# Shaping an antibody against a Fusobacterium helix-turn-helix protein

The starting design is an antibody Fv whose heavy and light chains both rest on the target, a DNA-binding helix-turn-helix protein from Fusobacterium.

Target: MNIGFKIEEIMKSKNISQAELADKLGVQRQTVFRHLKRWKEGKEPSIRLLREWCDCLEFDYKKIFQ

Starting design: VH: QVQLVQSGAEVVKPGASVKVSCKASGYTFTKFAIHWVRQAPGQGLEWIGSIGTRYGNTNYAQKFQGRATLTVDTSISTAYMELSRLRSDDTAVYYCTRWSVLGGYSGTVWGKGTTVTVSS VL: DIVMTQTPLSLSVTPGQPASISCKSSQSLLSSDGYTLLSWYLQKPGQSPQSLIYKVSNRASGVPDRFSGSGSGTDFTLKISRVEAEDVGVYYCGQYVQYPLTFGSGTKVEIK

In silico complex, binder last:
Amino acid sequence: MNIGFKIEEIMKSKNISQAELADKLGVQRQTVFRHLKRWKEGKEPSIRLLREWCDCLEFDYKKIFQ
Amino acid sequence: QVQLVQSGAEVVKPGASVKVSCKASGYTFTKFAIHWVRQAPGQGLEWIGSIGTRYGNTNYAQKFQGRATLTVDTSISTAYMELSRLRSDDTAVYYCTRWSVLGGYSGTVWGKGTTVTVSS
Amino acid sequence: DIVMTQTPLSLSVTPGQPASISCKSSQSLLSSDGYTLLSWYLQKPGQSPQSLIYKVSNRASGVPDRFSGSGSGTDFTLKISRVEAEDVGVYYCGQYVQYPLTFGSGTKVEIK
């Protein structure tokens, strides 16, 4: 399971744009774009970063691999 | 009811600092950022910055970098904006806002504003 | 910074007549994920701003259907099909594509 594609799937299902997620996280929009790109290319987030994003998406991070 | 209740009006001298509070209620405070926008008398809207309320990440307009400080206290669901080295052209109404940026959340919510007057 | 240019700066409208406000951005507001992040606000006299339209054309909750938004890229329009006395105030467009968030200078709408 690729974490980048899974996060994009969650965002699409919840109708959440990258700009909206960046706003909730308090980061630049380009930061969200760069992380997703890197994760789709096979790099993995730290557990802390994954939890932070999933919390803002109202998704249980432990279910990311299901 | 989603509400943002701001602290009262301030009259301050040039060179001083001011700290405005913004207390949120009616929603989960840590799920949305707080933005700060000001409006000088007879003028339009000017974005100061934003703070992510869960982890405290900040963004500032370049004009306010180094003068504005945004903080939160999640235990009381309150955001703060501090502006230092005040000048007469900082006289404005300062708003906190939680946007309806999630594509259909009803009610972008604006505080009623805090008037800050910088007077010699 | 994305510069937002509103026209006209003021508008005097006979009650019941339509009104149209233009907002142009110095660069596209279309984000890479397919959303166009342009909003409209109304500030009634003596009040804080309130949301009217988000993502170009979506009315905020409680906004009457006489308000409509349209546009794409860099060119956007807010239309009021029949202006009423309660519509008086200053209208602002704003963009959320990138920080700093920026607003148009406002369009004051009055009843003549």

Numbering runs sequentially along each chain. H: and L: mark the binder's heavy and light chains; unprefixed residues are the target's. Every structure and outcome here is a computer prediction, not a laboratory measurement.

The heavy chain covers E20 and the stretch from D23 to G26, and reaches the acidic E52, D55 and E58. The light chain meets N15, S17, Q18, E20, Q28 and R29. Each round mutates the current lead, initially this design, and is judged against it.

## CDR-L1 and the target's Q18

Round 1. L:S31 grazes R29, while L:D33 lies against S17 and Q18 and hydrogen-bonds to the Q18 backbone. Does L:S31N/L:D33S strengthen the binder's hold?

Result: No, predicted binding is far weaker, and no reliable pose emerges. Serine may be too short to replace the aspartate, though either mutation could be responsible.

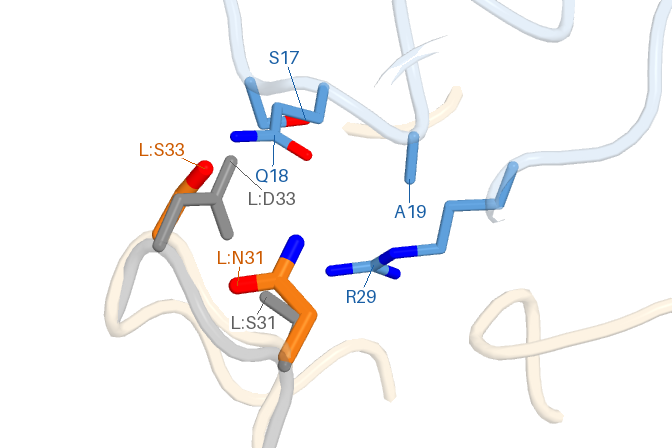
L:S31N/L:D33S laid onto the earlier pose near S17, Q18, A19 and R29, with old side chains gray, new ones orange and target residues blue. Dashes in these pictures mark polar contacts in a single prediction; the text goes by what most predictions agree on, which may be fewer bonds.

## Around CDR-H2

Round 2. H:N57 hydrogen-bonds to the L25 backbone and rests on G26; L:Y96, in CDR-L3, brushes A19 and R29. Might H:N57R/L:Y96R be expected to bind more poorly?

Result: No; it should bind far better, and it becomes the current lead. H:R57 keeps the asparagine's contacts and adds a salt bridge to E52. L:R96 only skims A19, and H:L102 stops packing on E20. A long, positive side chain reaching an acid is a plausible explanation, but the two mutations are not tested separately.

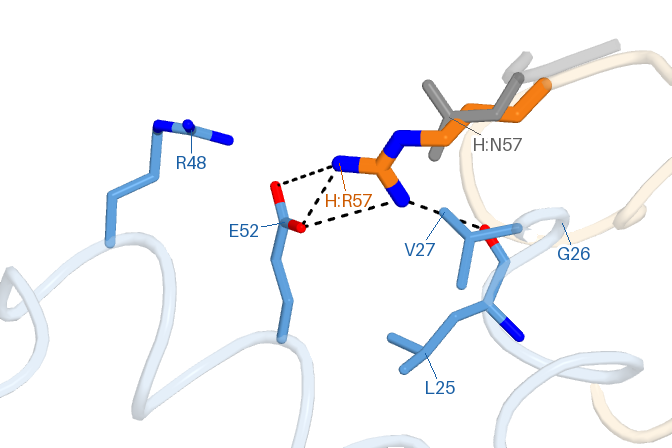
H:N57R beside L25, G26, V27, R48 and E52.

Round 3. H:T58 only just reaches G26. What is the verdict on H:T58V: tighter, looser or the same?

Result: Much looser, by prediction. The valine makes no lasting target contact. L:K55 gains a hydrogen bond to the N15 backbone, but H:R57 loses its bond to L25 and H:K31 its salt bridge to E58. Valine resembles threonine in shape but lacks the hydroxyl, which perhaps helps position the loop.

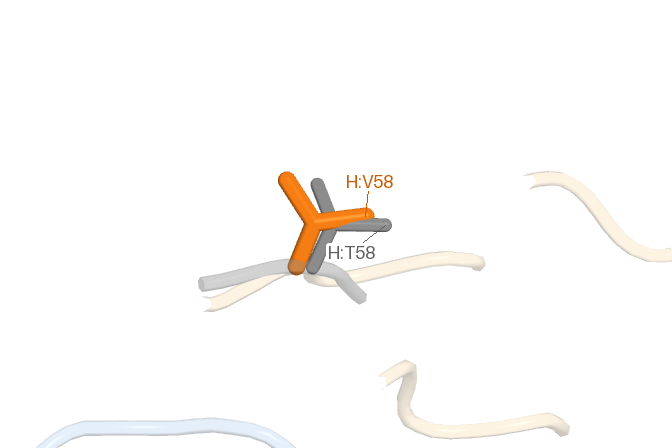
H:T58V, with no target residue near enough to draw.

Round 4. H:F32, in CDR-H1, has no steady target contact, while H:R54 packs against D55 and forms a salt bridge with it. Does H:F32K/H:R54F improve the grip?

Result: No, computed binding falls sharply, with no dependable pose. Phenylalanine cannot balance the charge of D55, and replacing the H:F32 ring may also disturb its own loop.

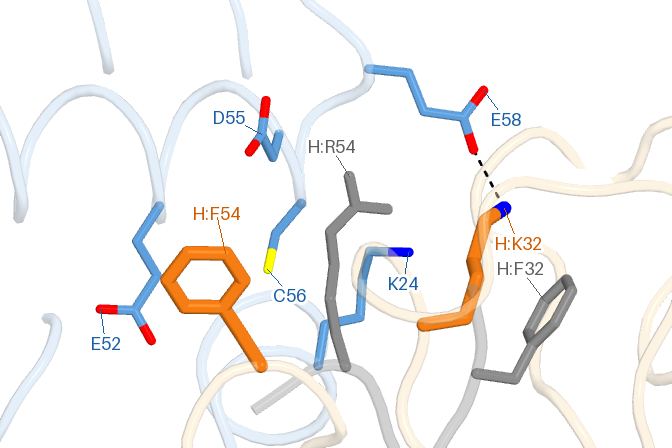
H:F32K/H:R54F near K24, E52, D55, C56 and E58.

Round 5. H:G52 sits close to D23, K24 and G26, touching them only lightly. Should we expect poorer binding from H:G52R?

Result: Yes, far poorer binding is expected, and the binder cannot be placed with confidence. Although acidic residues are nearby, there is probably no room for arginine so close to the target's backbone.

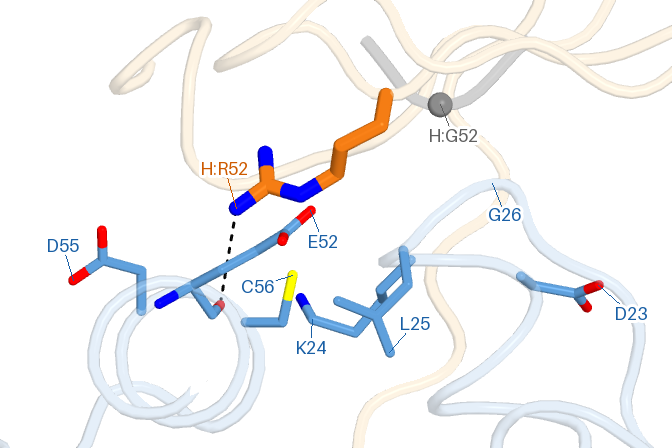
H:G52R amid D23, K24, L25, G26, E52, D55 and C56.

## CDR-H3 and the surrounding loops

Round 6. H:G103, in CDR-H3, skims K14 and N15. Is H:G103V tighter, looser or the same?

Result: Looser, in the prediction. The valine packs on N15 and H:L102 returns to E20, but the light chain loses ground: L:D33 leaves S17, the L:Y35 hydrogen bond to N15 breaks, and so does the L:K55 salt bridge to E20. The added bulk seems to displace more useful contacts than it makes.

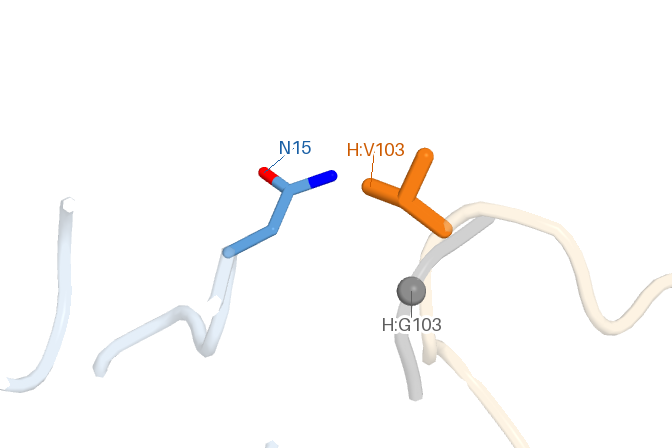
H:G103V beside N15, with the old binder laid onto the new pose.

Round 7. In CDR-L1, L:D33 hydrogen-bonds to the Q18 backbone and packs on S17 and Q18, while L:L37 lightly touches S17 and A19. Does L:D33Q/L:L37T strengthen binding?

Result: No, predicted binding is much weaker, and no convincing pose is found. Backbone NH groups at the start of a helix often suit a short, negative side chain, which may explain why neither serine nor glutamine appears to replace aspartate. Both variants carry another mutation, however.

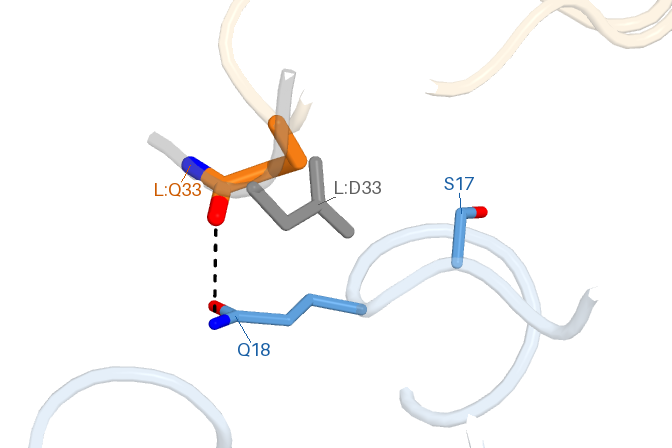
L:D33Q next to S17 and Q18.

Round 8. H:W99, in CDR-H3, presses against D23. Might H:W99G bind more poorly?

Result: No; it should bind better, and it becomes the current lead. Glycine hardly touches D23, so new contacts at this position do not explain the gain. Removing the large ring may relieve crowding around the aspartate or let the loop settle.

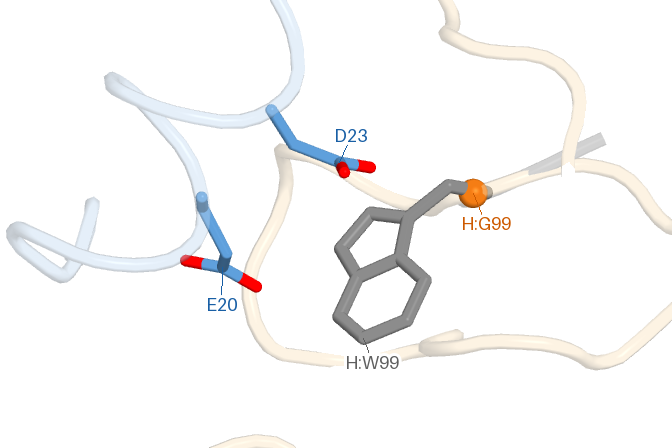
H:W99G near E20 and D23.

Round 9. H:N59, in CDR-H2, hydrogen-bonds to the G26 backbone, and L:R96 grazes A19 and D23. What is the verdict on H:N59P/L:R96Q?

Result: About the same predicted binding, so the current lead stays. Proline cannot donate that hydrogen bond and packs on G26 instead. The L:Q96 backbone bonds to R29, and L:Y99 gains both packing and a hydrogen bond there. Gains and losses may simply cancel.

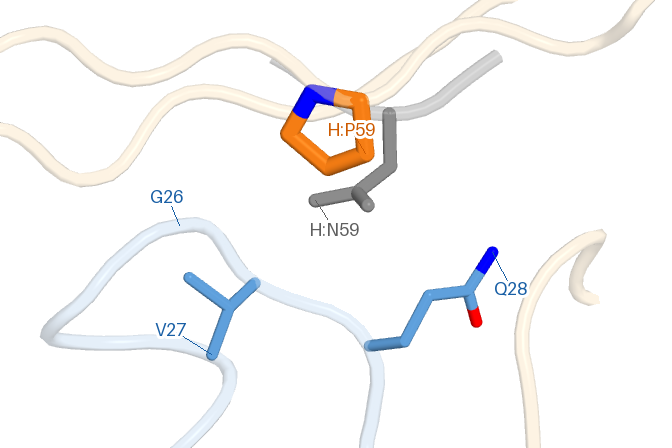
H:N59P beside G26, V27 and Q28.

## The acidic patch and the light-chain side

Round 10. H:K31, in CDR-H1, packs on E58 and forms a salt bridge with it; H:R54 pairs with D55. Does H:K31N/H:R54L strengthen the hold?

Result: No, modelled binding is far weaker. H:N31 still touches E58 and H:L54 lies against R51 and E52, but both salt bridges vanish. New contacts form with K24 and the G26 backbone, while H:A33 leaves D23, H:R57 leaves G26 and H:Y55 loses its bond to D55. Neutral side chains seem a poor match for this acidic patch.

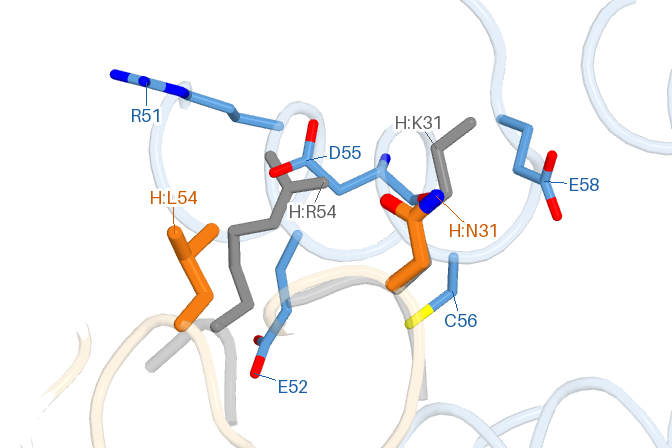
H:K31N/H:R54L near R51, E52, D55, C56 and E58, with the old binder laid onto the new pose.

Round 11. L:D33 holds Q18, and L:Y99, in CDR-L3, hydrogen-bonds to D23 and packs on Q28. Might L:D33S/L:Y99H be expected to bind more poorly?

Result: Yes, much poorer binding is expected, with no trustworthy pose. Histidine may be too short to span D23 and Q28, but L:D33S also appeared in round 1 and could account for the loss alone.

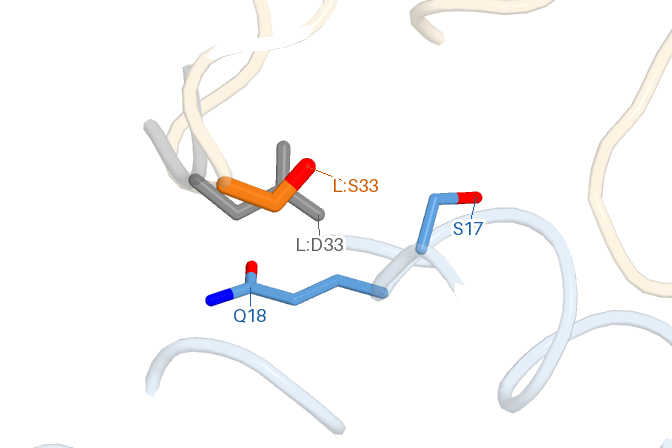
L:D33S laid onto the earlier pose beside S17 and Q18.

Round 12. H:G52 brushes D23, K24 and G26, and the backbone of L:V97 hydrogen-bonds to R29. Is H:G52S/L:V97I tighter, looser or the same?

Result: Tighter, by prediction, and it becomes the current lead. H:S52 hydrogen-bonds to the K24 backbone, while L:I97 keeps its bond to R29 and adds packing. H:Y55 trades its bond to D55 for one to the E52 backbone and settles against L25. Serine apparently fits where arginine did not, though either mutation could supply the gain.

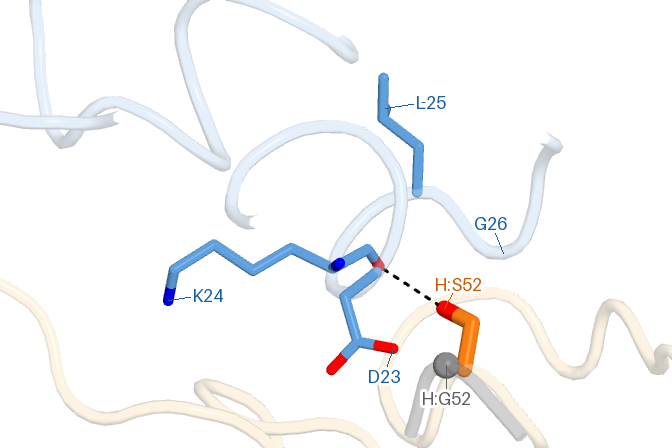
H:G52S beside D23, K24, L25 and G26.

Round 13. L:S32, in CDR-L1, hydrogen-bonds to Q18 and packs on F33. Does L:S32R strengthen binding?

Result: No, predicted binding gets weaker. Arginine still touches F33 but drops the Q18 bond, and L:Y99 loses its packing and backbone bond with Q28. The long side chain may nudge the light chain away.

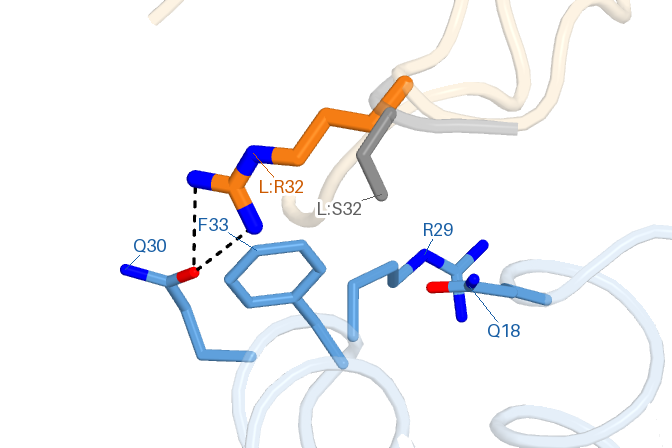
L:S32R among Q18, R29, Q30 and F33.

Round 14. H:K31 bonds through its backbone to K24 and pairs with E58; H:G99 hardly reaches D23. Should we expect poorer binding from H:K31R/H:G99A?

Result: Yes, far poorer binding is expected, and the pose shifts. H:R31 keeps the salt bridge and touches D55 but loses the K24 bond. H:A99 packs on D23, while H:A33 and H:H35 lose their hold there, despite new contacts with K24 and G26. Even a methyl group may crowd D23, consistent with round 8, though the arginine could also drive the shift.

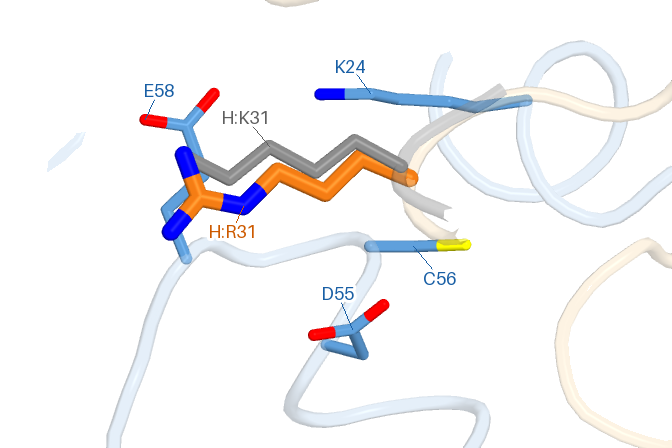
H:K31R near K24, D55, C56 and E58, with the old binder laid onto the new pose.

Round 15. H:R57 holds L25 and G26 and pairs with E52, although it lies near the positive R48. L:Y99 bonds to D23 and Q28. What is the verdict on H:R57E/L:Y99D?

Result: Much looser, in the prediction, with a shifted pose. H:E57 merely grazes G26 and V27, and L:D99 makes no steady contact. H:K31 and H:S52 lose their bonds to K24, and new contacts elsewhere with K24, E52 and D23 do not compensate. Each new acid probably meets repulsion, from E52 and D23 respectively.

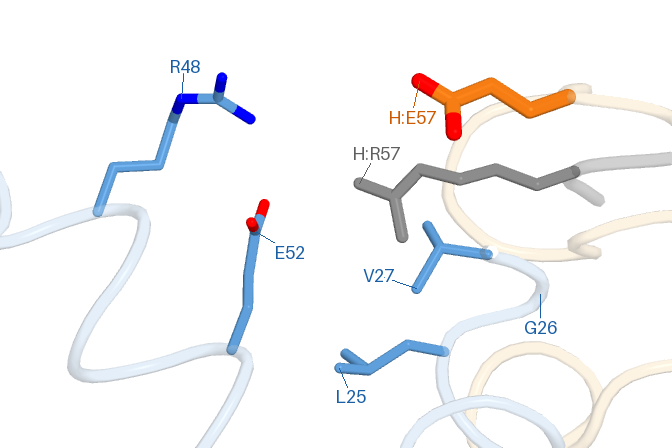
H:R57E beside L25, G26, V27, R48 and E52.

## What the target wants

The best design is the lead from round 12, carrying H:G52S/H:N57R/H:W99G/L:Y96R/L:V97I. Its interface is confidently modelled, and it is predicted to bind far better than the start.

Final design: VH: QVQLVQSGAEVVKPGASVKVSCKASGYTFTKFAIHWVRQAPGQGLEWIGSISTRYGRTNYAQKFQGRATLTVDTSISTAYMELSRLRSDDTAVYYCTRGSVLGGYSGTVWGKGTTVTVSS VL: DIVMTQTPLSLSVTPGQPASISCKSSQSLLSSDGYTLLSWYLQKPGQSPQSLIYKVSNRASGVPDRFSGSGSGTDFTLKISRVEAEDVGVYYCGQRIQYPLTFGSGTKVEIK

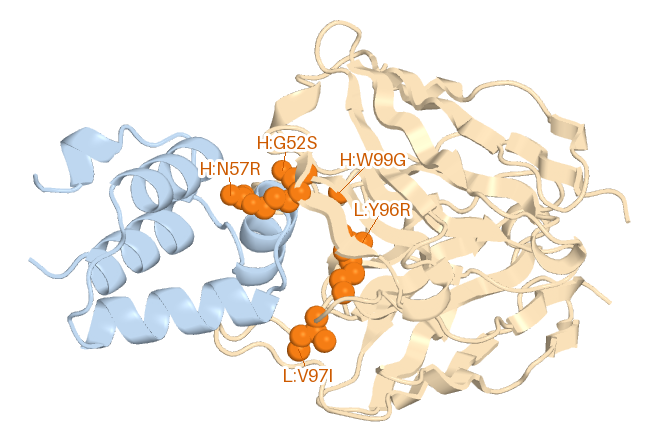
The whole final complex, target pale blue and binder pale orange, with side chains that differ from the start as orange spheres.

The predictions favor positive side chains facing the acids: H:K31 at E58, H:R54 at D55, H:R57 at E52 and L:K55 at E20. Around D23 they favor hydrogen bonds from H:H35 and L:Y99, with glycine at H:99 leaving room. Near the K24–G26 backbone they favor a small serine at H:52 and the threonine at H:58. On the light chain, short polar L:S32 and L:D33 hold Q18, L:Y35 bonds to N15, and L:I97 and L:Y99 cover R29 and Q28. H:59 and L:96 appear more tolerant.

The predictions argue against bulk at H:52, H:99, H:103 and L:32, against replacing L:D33, and against neutral or negative replacements for the basic residues at the acidic patch. Preferences drawn from paired mutations remain less certain than those from single ones.